# Swapping side chains on a minibinder for a histidine phosphatase family protein

Target, from an Alphaproteobacteria bacterium: MDLPFDTTRRRRIHLMRHAEADYFDAAGNRASDPRLVPLTARGRDEAAAMDALMADLPLDRVICSGLPRTIETASPHAARRFIPLEIVPALEEIRGGTPQSRQSLSPADYAYGFFRAHEPDARFAGGERYADFLARVAPAFDAILADLAWSNILIVAHGGVNRAILAHLFGLGLQHLAMFEQDSACLNVIDIDSDRDTGEIRRRVIRALNMTAHDPVKESLRWLTMEGMVRRAMAASSES

Starting binder, 77 residues: MKKYSAKEVYLIKYLFFKILDSSDNPYSKAFIVTLKYLLDRFLERLKESGGDDEELIKKFIYYFVATTKNFLEYIKR

Predicted complex (target, then binder):
């Protein structure tokens, strides 16, 4: 949208987290590869609710990380508009460690690890360093911004990735990742005003953060997402 | 550019899903969902146009090939 007040063009970023997935099966066993877990039945309902809410919005591009849960969440948006589903692997979630590297971590270390992402050599659950994670996500997002051909984009990624993108886009750092909660199937809306001739970004405006079609006012979403994951893991262990 | 009827597109959908449904790979299963959404949207709009929309068919073929290419490049990593 060309603005009438200066030489800028407004573009809109729809930044979404994949819908609910579960790292445990119905029998309480941990998934053999947590990167491959599908959406839950509730996650498919959450994804459908957001697809319905966004149905009339224009989209020029739909991007996901390539992990199955992001493909499932992004697919209806691309199909509705007859545009390709694009895959940007650099937007894959921050990797956790092996069971062995995680053995010394307390429940608090898991639940609140993002709050300590700025500490020297900090790692998510004994795996990928937060600094390395930001270093792969930020350039991939900048490459998307640098392509001036699109006006309205949907990016379906992950809780950690969306935190990294928001922090990066607004000149924040690793110490700010945790402040951006990202509920399952949430939507963030950011407007970017760029000079039509040079592509220079003049303004970055948050229009929505962590909006959920299934729970718009967060009435039942009382736990942080990482707290919920630790509670799920503890419940699964007590059932075995 | 070859013109396709709604019957031909339905047969393409049936054959592709039958072949892809035999895959055990979780990435292939998620990709089958994407292809199903694309085909379902295409068939719905083709019915609305009376079954003979050359521009819609060209659009579908382009997006099917582009999405398949993106997926195949991703799983090669």
């Amino acid at each position: 949208m060309d603005l009438p007040f200066d030489t800028t063009r407004r573009r809109r970023i729809h930044l979404m987290r994949h819908a609910e997935a579960d790292y445990f099966d119905a029998a309480g066993n941990r998934a053999s590869d947590p990167r491959l877990v599908p959406l839950t039945a509730r996650g498919r309902d959450e994804a459908a609710a957001m697809d319905a809410l966004m149905a009339d919005l224009p989209l020029d591009r739909v991007i996901c990380s390539g992990l199955p849960r992001t493909i499932e969440t992004a697919s209806p948006h691309a199909a509705r508009r007859f545009i390709p589903l694009e895959i940007v692997p650099a937007l894959e979630e921050i990797r956790g460690g092996t069971p062995q590297s995680r053995q010394s971590l307390s429940p608090a270390d898991y639940a609140y690890g993002f709050f300590r992402a700025h500490e020297p050599d900090a790692r998510f659950a004994g795996g990928e360093r937060y600094a390395d994670f930001l270093a792969r996500v930020a350039p991939a997002f900048d490459a998307i911004l640098a392509d001036l051909a699109w006006s309205n984009i949907l990016i379906v990624a992950h809780g950690g990735v969306n935190r990294a993108i928001l922090a990066h886009l607004f000149g924040l750092g690793l110490q700010h990742l945790a402040m951006f909660e990202q509920d399952s199937a949430c939507l963030n809306v950011i407007d970017i005003d760029s000079d039509r001739d040079t592509g220079e970004i003049r303004r970055r405006v948050i229009r929505a953060l962590n909006m959920t079609a299934h729970d718009p006012v967060k009435e039942s979403l009382r736990w942080l997402t990482m707290e919920g994951m630790v509670r799920r893991a503890m419940a699964a262990s007590s059932e075995s | 550019m070859k013109k396709y009827s709604a019957k031909e597109v339905y047969l393409i959908k049936y054959l592709f899903f039958k072949i892809l449904d035999s895959s055990d790979n979780p990435y292939s299963k998620a990709f089958i969902v994407t292809l199903k959404y694309l085909l379902d949207r295409f068939l719905e709009r083709l019915k609305e146009s009376g079954g003979d929309d050359e521009e819609l068919i060209k659009k579908f073929i382009y997006y099917f090939v582009a999405t398949t290419k993106n997926f195949l490049e991703y799983i090669k990593r």

The site spans the target's helical residues from Pro68 to Arg81, the following stretch through Phe82 to Glu92, and a patch at Leu36. Binder helices 2 and 3 lie across it. All structures and outcomes here are computer predictions, untested in the laboratory.

Every swap is in the binder. Each mutant is built on and compared with the template, the best design so far.

## Contacts from Ala79 to Glu92

Problem: Leu38 in helix 2 rests on target Ala79, while loop residue Arg77 touches target Pro89 and forms a salt bridge with Glu92. What follows from arginine in place of Leu38 and serine in place of Arg77?

Solution: The pair is predicted to be severely damaging, and no reliable binding arrangement emerges. A bulky charge beside Ala79, the lost salt bridge, or both could be responsible.

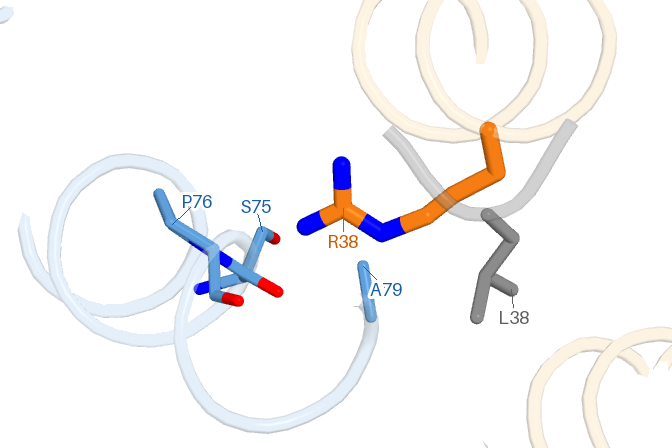
Arginine in place of Leu38 near target Ser75, Pro76 and Ala79, with the old side chain gray, the new one orange and target residues blue. In every panel, a dashed line is a polar contact in that particular model; the text goes by what most predictions agree on, which may be fewer bonds.

Problem: Phe42 in helix 2 contacts target Phe82. Tyr74 in helix 3 lies against target Gly66, Ile87 and Pro89 and hydrogen-bonds to Glu92. What about glutamate in place of Phe42 with leucine in place of Tyr74?

Solution: This mutant is far inferior by the score, and its placement is uncertain. Both swaps remove aromatic packing, so neither can be singled out.

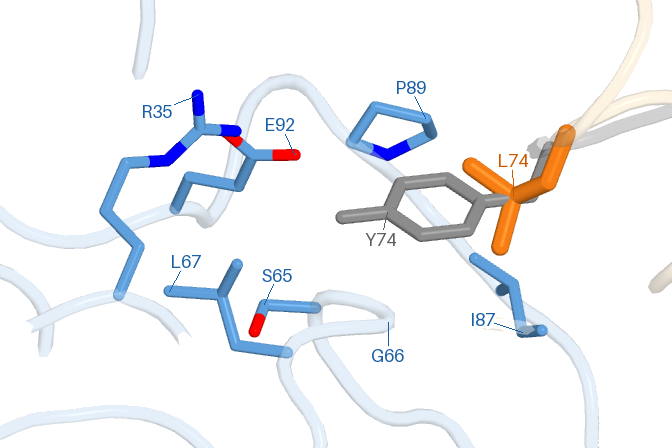
Leucine in place of Tyr74, with target Gly66, Ile87, Pro89 and Glu92.

Problem: Tyr63 in helix 3 touches target Phe82, Ile83 and Pro84 and hydrogen-bonds to the Phe82 backbone. How does aspartate in place of Tyr63 fare?

Solution: It underperforms in silico, with no dependable docking. Burying a charge against these nonpolar residues is probably costly.

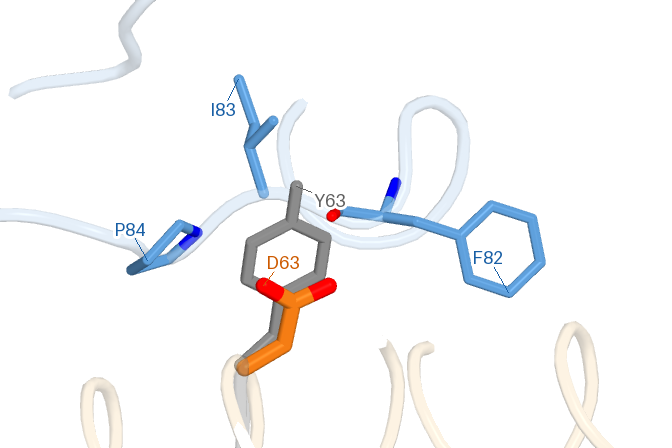
Aspartate in place of Tyr63, with target Phe82, Ile83 and Pro84.

Problem: And glutamate in place of Tyr63, facing the same target residues?

Solution: It too is inferior by the score and cannot be placed reliably. The extra reach apparently does not offset the charge.

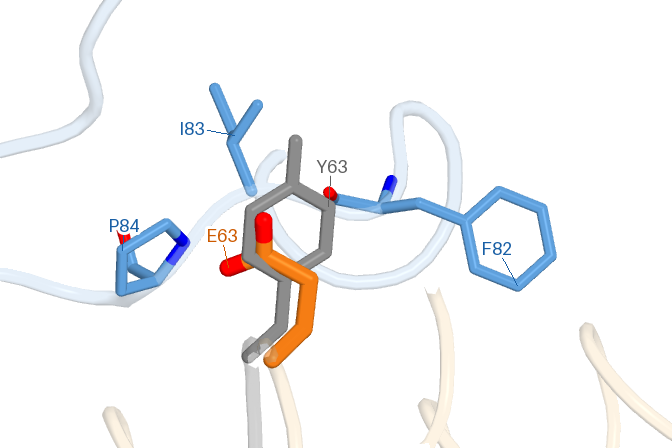
Glutamate in place of Tyr63, with target Phe82, Ile83 and Pro84.

Problem: Phe42 meets target Phe82, and Ala66 in helix 3 meets target Pro84. What happens with alanine in place of Phe42 and tyrosine in place of Ala66?

Solution: The combination is predicted to be damaging, leaving the complex ill-defined. One swap may open a gap while the other crowds Pro84.

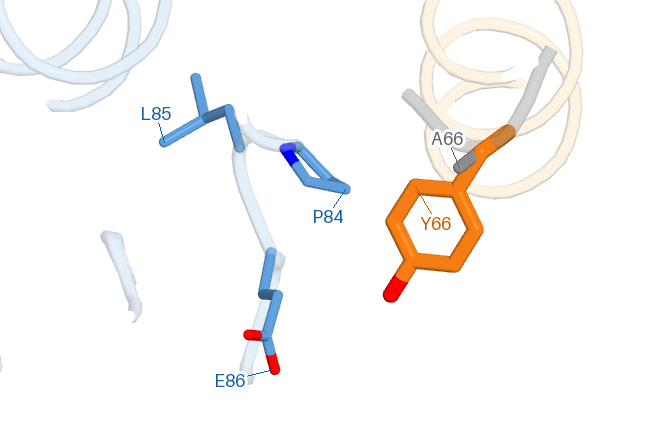
Tyrosine in place of Ala66, with target Pro84, Leu85 and Glu86.

## Along binder helix 2

Problem: Arg41 reaches target Ala79, Arg80 and Phe82. What does leucine in place of Arg41 do?

Solution: The swap is predicted to be tolerated, and the template stays. Leucine only grazes target Ala79 and Arg80, while binder Tyr62 picks up target Pro84. Arginine's contacts seem dispensable.

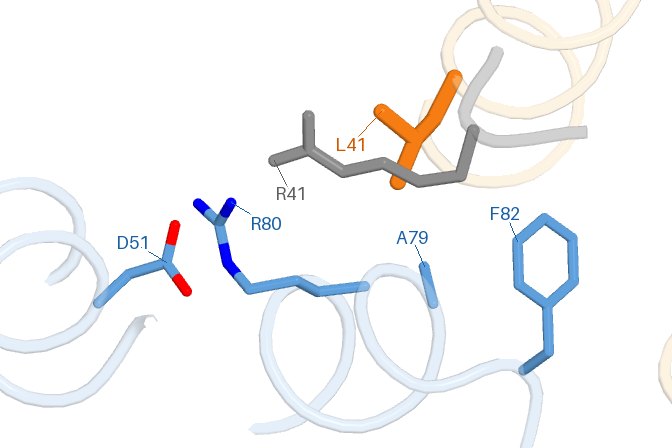
Leucine in place of Arg41, with target Ala79, Arg80 and Phe82.

Problem: Leu38 sits against target Ala79. How does alanine in place of Leu38 compare?

Solution: It outperforms in silico and becomes the template. Alanine still touches Ala79. Binder Phe60, Tyr62 and Tyr63 gain target Phe82, Pro84 and Ala78, respectively, while binder Tyr37 loses target Ser75 and binder Arg41 stops packing on target Ala79 and Arg80. Less bulk may let helix 3 settle closer.

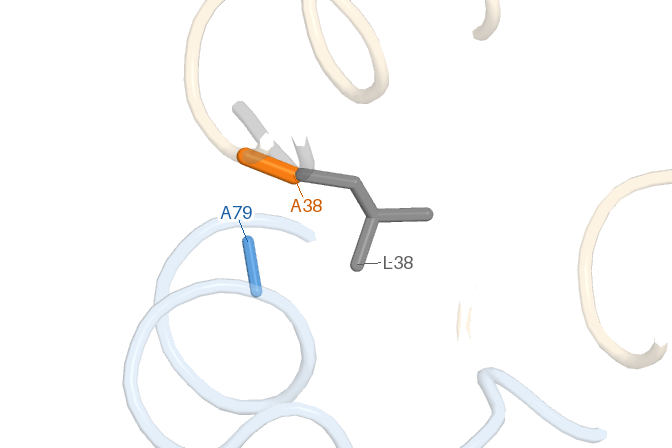
Alanine in place of Leu38, with target Ala79.

Problem: Leu35 has no lasting contact with the target. What comes of alanine in place of Leu35?

Solution: The mutant is level by the score and is not kept. Alanine makes no lasting contact either, which probably explains the indifference.

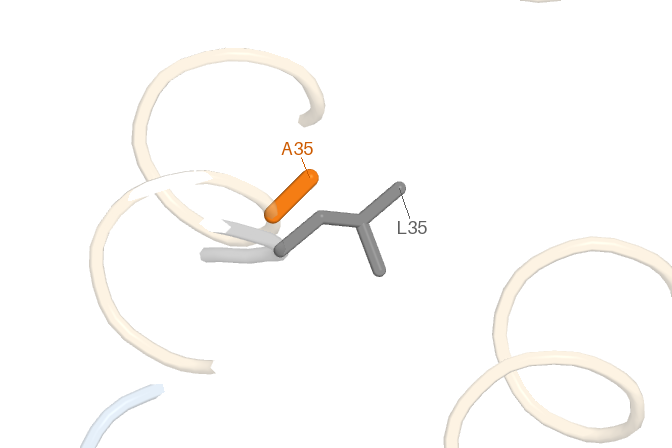
Alanine in place of Leu35, with no target residue close enough to draw.

Problem: Tyr37 covers target Pro76 and Ala79. What about phenylalanine in place of Tyr37?

Solution: Performance in silico is about equal, so tyrosine stays. Phenylalanine keeps the same partners, suggesting the hydroxyl adds little.

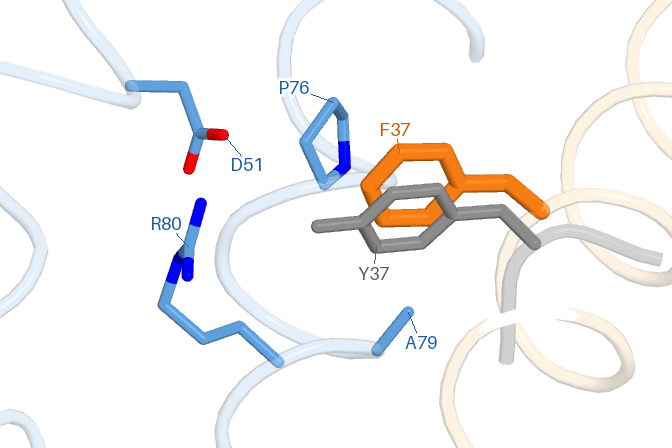
Phenylalanine in place of Tyr37, with target Pro76 and Ala79.

## Binder helix 3 at target Phe82

Problem: Tyr63 now contacts target Ala78, Ala79, Phe82 and Ile83. What is the effect of leucine in place of Tyr63?

Solution: The mutant underperforms badly in silico. Leucine touches target Phe82, Ile83 and Pro84, and binder Arg41 regains target Ala79, but binder Tyr62 and Thr67 lose their packing on target Pro84 and Leu85. Its branched shape may disturb the seating of the helix.

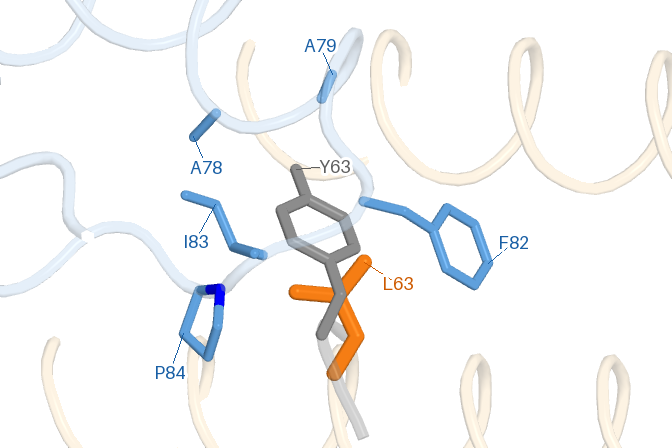
Leucine in place of Tyr63, with target Ala78, Ala79, Phe82, Ile83 and Pro84.

Problem: Phe60 leans on target Phe82. What results from alanine in place of Phe60?

Solution: This is predicted to be damaging. Alanine still reaches Phe82, and binder Tyr63 gains target Pro84, but a methyl group probably covers Phe82 less well than a ring.

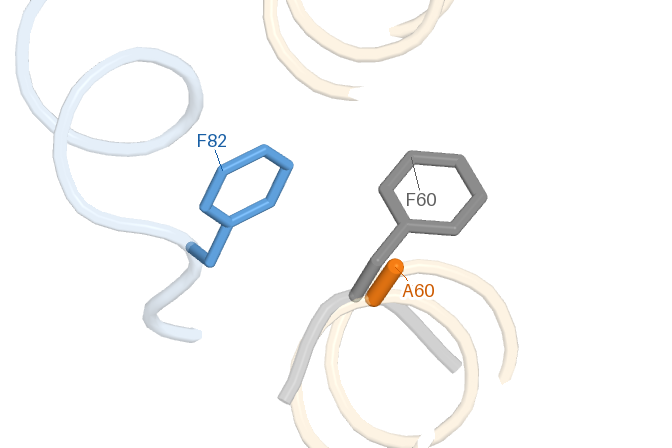
Alanine in place of Phe60, with target Phe82.

## Binder helix 2 near target Pro68

Problem: Phe31 just brushes target Ile71. How does tyrosine in place of Phe31 fare?

Solution: It is predicted to be tolerated, leaving the template unchanged. Tyrosine holds no persistent target contact, but there was apparently little to lose.

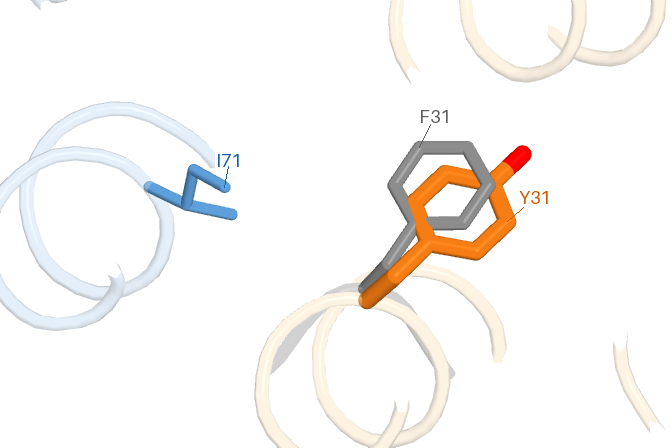
Tyrosine in place of Phe31, with target Ile71.

Problem: Tyr27 lies on target Leu36, Gly66, Leu67 and Pro68. What about tryptophan in place of Tyr27?

Solution: The two are comparable by the score, and tyrosine remains. The larger ring finds the same partners, so either aromatic seems to suit.

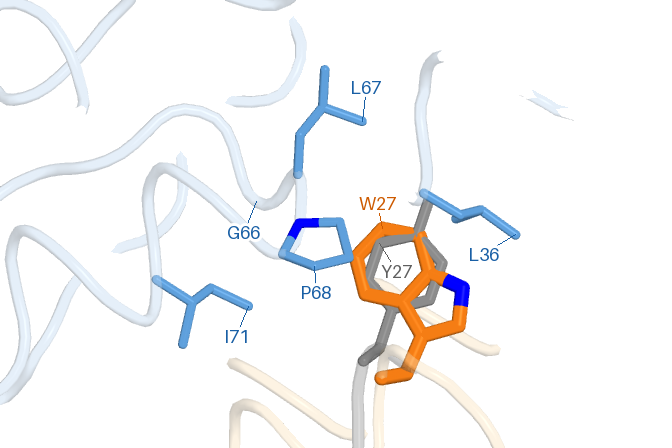
Tryptophan in place of Tyr27, with target Leu36, Gly66, Leu67 and Pro68.

Problem: Ala30 touches target Pro68, Ile71 and Glu72. What does valine in place of Ala30 do?

Solution: The swap is predicted to be advantageous and enters the template. Valine contacts Pro68 and Glu72, while binder Thr34 loses its hydrogen bond to target Ser75. The contacts do not explain the gain, though valine may fill the space more snugly.

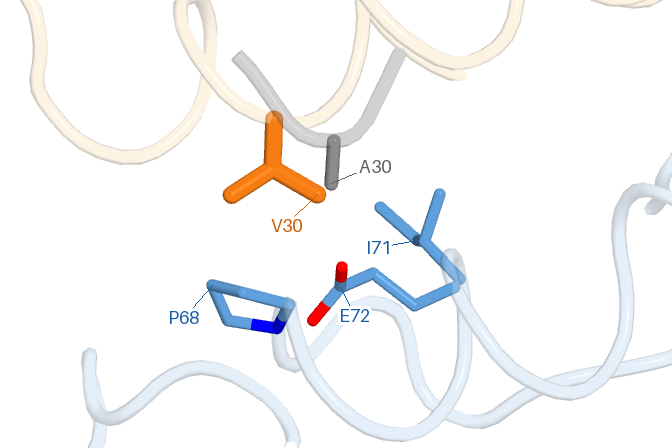
Valine in place of Ala30, with target Pro68, Ile71 and Glu72.

## The target's Ala78 to Leu85 stretch

Problem: Ala66 touches target Pro84, and Thr67 both contacts target Leu85 and hydrogen-bonds to its backbone. What follows from glutamate in place of Ala66 and valine in place of Thr67?

Solution: The mutant is far inferior by the score, with no trustworthy placement. The charge beside Pro84, the missing hydroxyl, or both may be to blame.

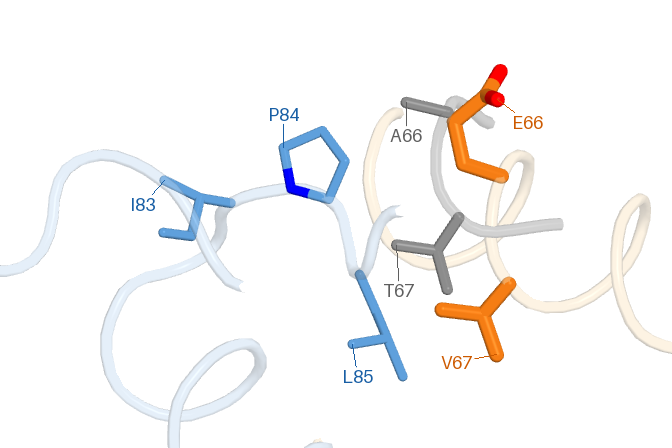
Glutamate in place of Ala66 and valine in place of Thr67, with target Ile83, Pro84 and Leu85.

Problem: Arg41 now sits near the like-charged target Arg80, and Tyr63 contacts target Ala78, Ala79 and Phe82. What happens with leucine in place of Arg41 and alanine in place of Tyr63?

Solution: The pair is superior by the score and becomes the template. Leucine rests on target Ala79, and alanine on target Ile83 and Pro84. Binder Lys59 gains a hydrogen bond to the target's Arg81 backbone. Binder Val30 and Phe31 pick up target Ile71, and Val30 leaves target Glu72. Reduced repulsion and a closer fit may both contribute. Leucine alone was neutral on an earlier template and alanine is untested alone, so credit cannot be assigned.

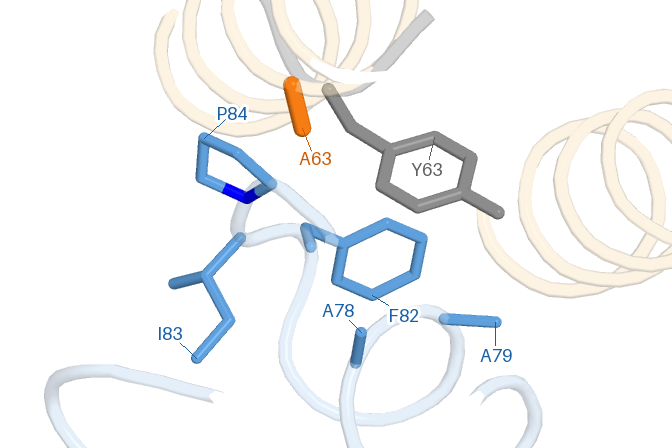
Alanine in place of Tyr63, with target Ala78, Ala79, Phe82, Ile83 and Pro84.

## What the target wants

The best design carries Val30, Ala38, Leu41 and Ala63. It far outperforms the start in silico, with a confidently predicted interface.

Final binder: MKKYSAKEVYLIKYLFFKILDSSDNPYSKVFIVTLKYALDLFLERLKESGGDDEELIKKFIYAFVATTKNFLEYIKR

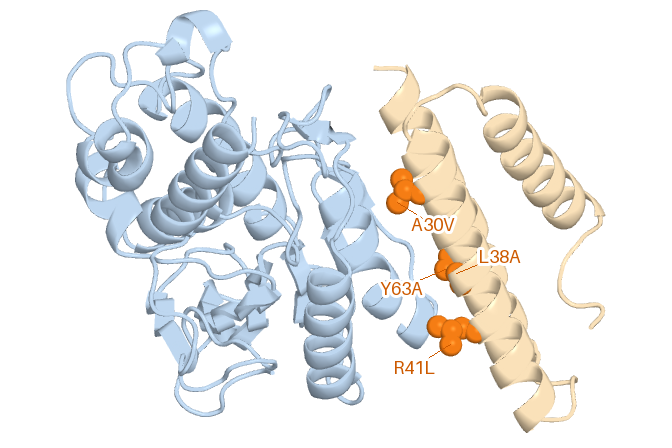
The final complex, with the target pale blue, the binder pale orange and side chains that differ from the start as orange spheres.

The predictions favor nonpolar cover for target Phe82, especially from binder Phe60, with Phe42 alongside. Near target Ala79 they favor alanine at binder position 38, with a ring at 37. Near target Pro68 they favor valine at binder position 30, with tyrosine or tryptophan at 27. Binder position 63 does best as alanine paired with Leu41, and otherwise as tyrosine; avoid aspartate, glutamate and leucine there.

The modelled interface also retains small Ala66 against target Pro84, hydrogen bonds from binder Thr67 and Asn70 to the target's Leu85 backbone, and links from binder Tyr74 and Arg77 to target Glu92. Asn70 is untested, and the others, like Phe42, were changed only in double mutants. All those mutants underperform, so preserving these residues is the cautious choice.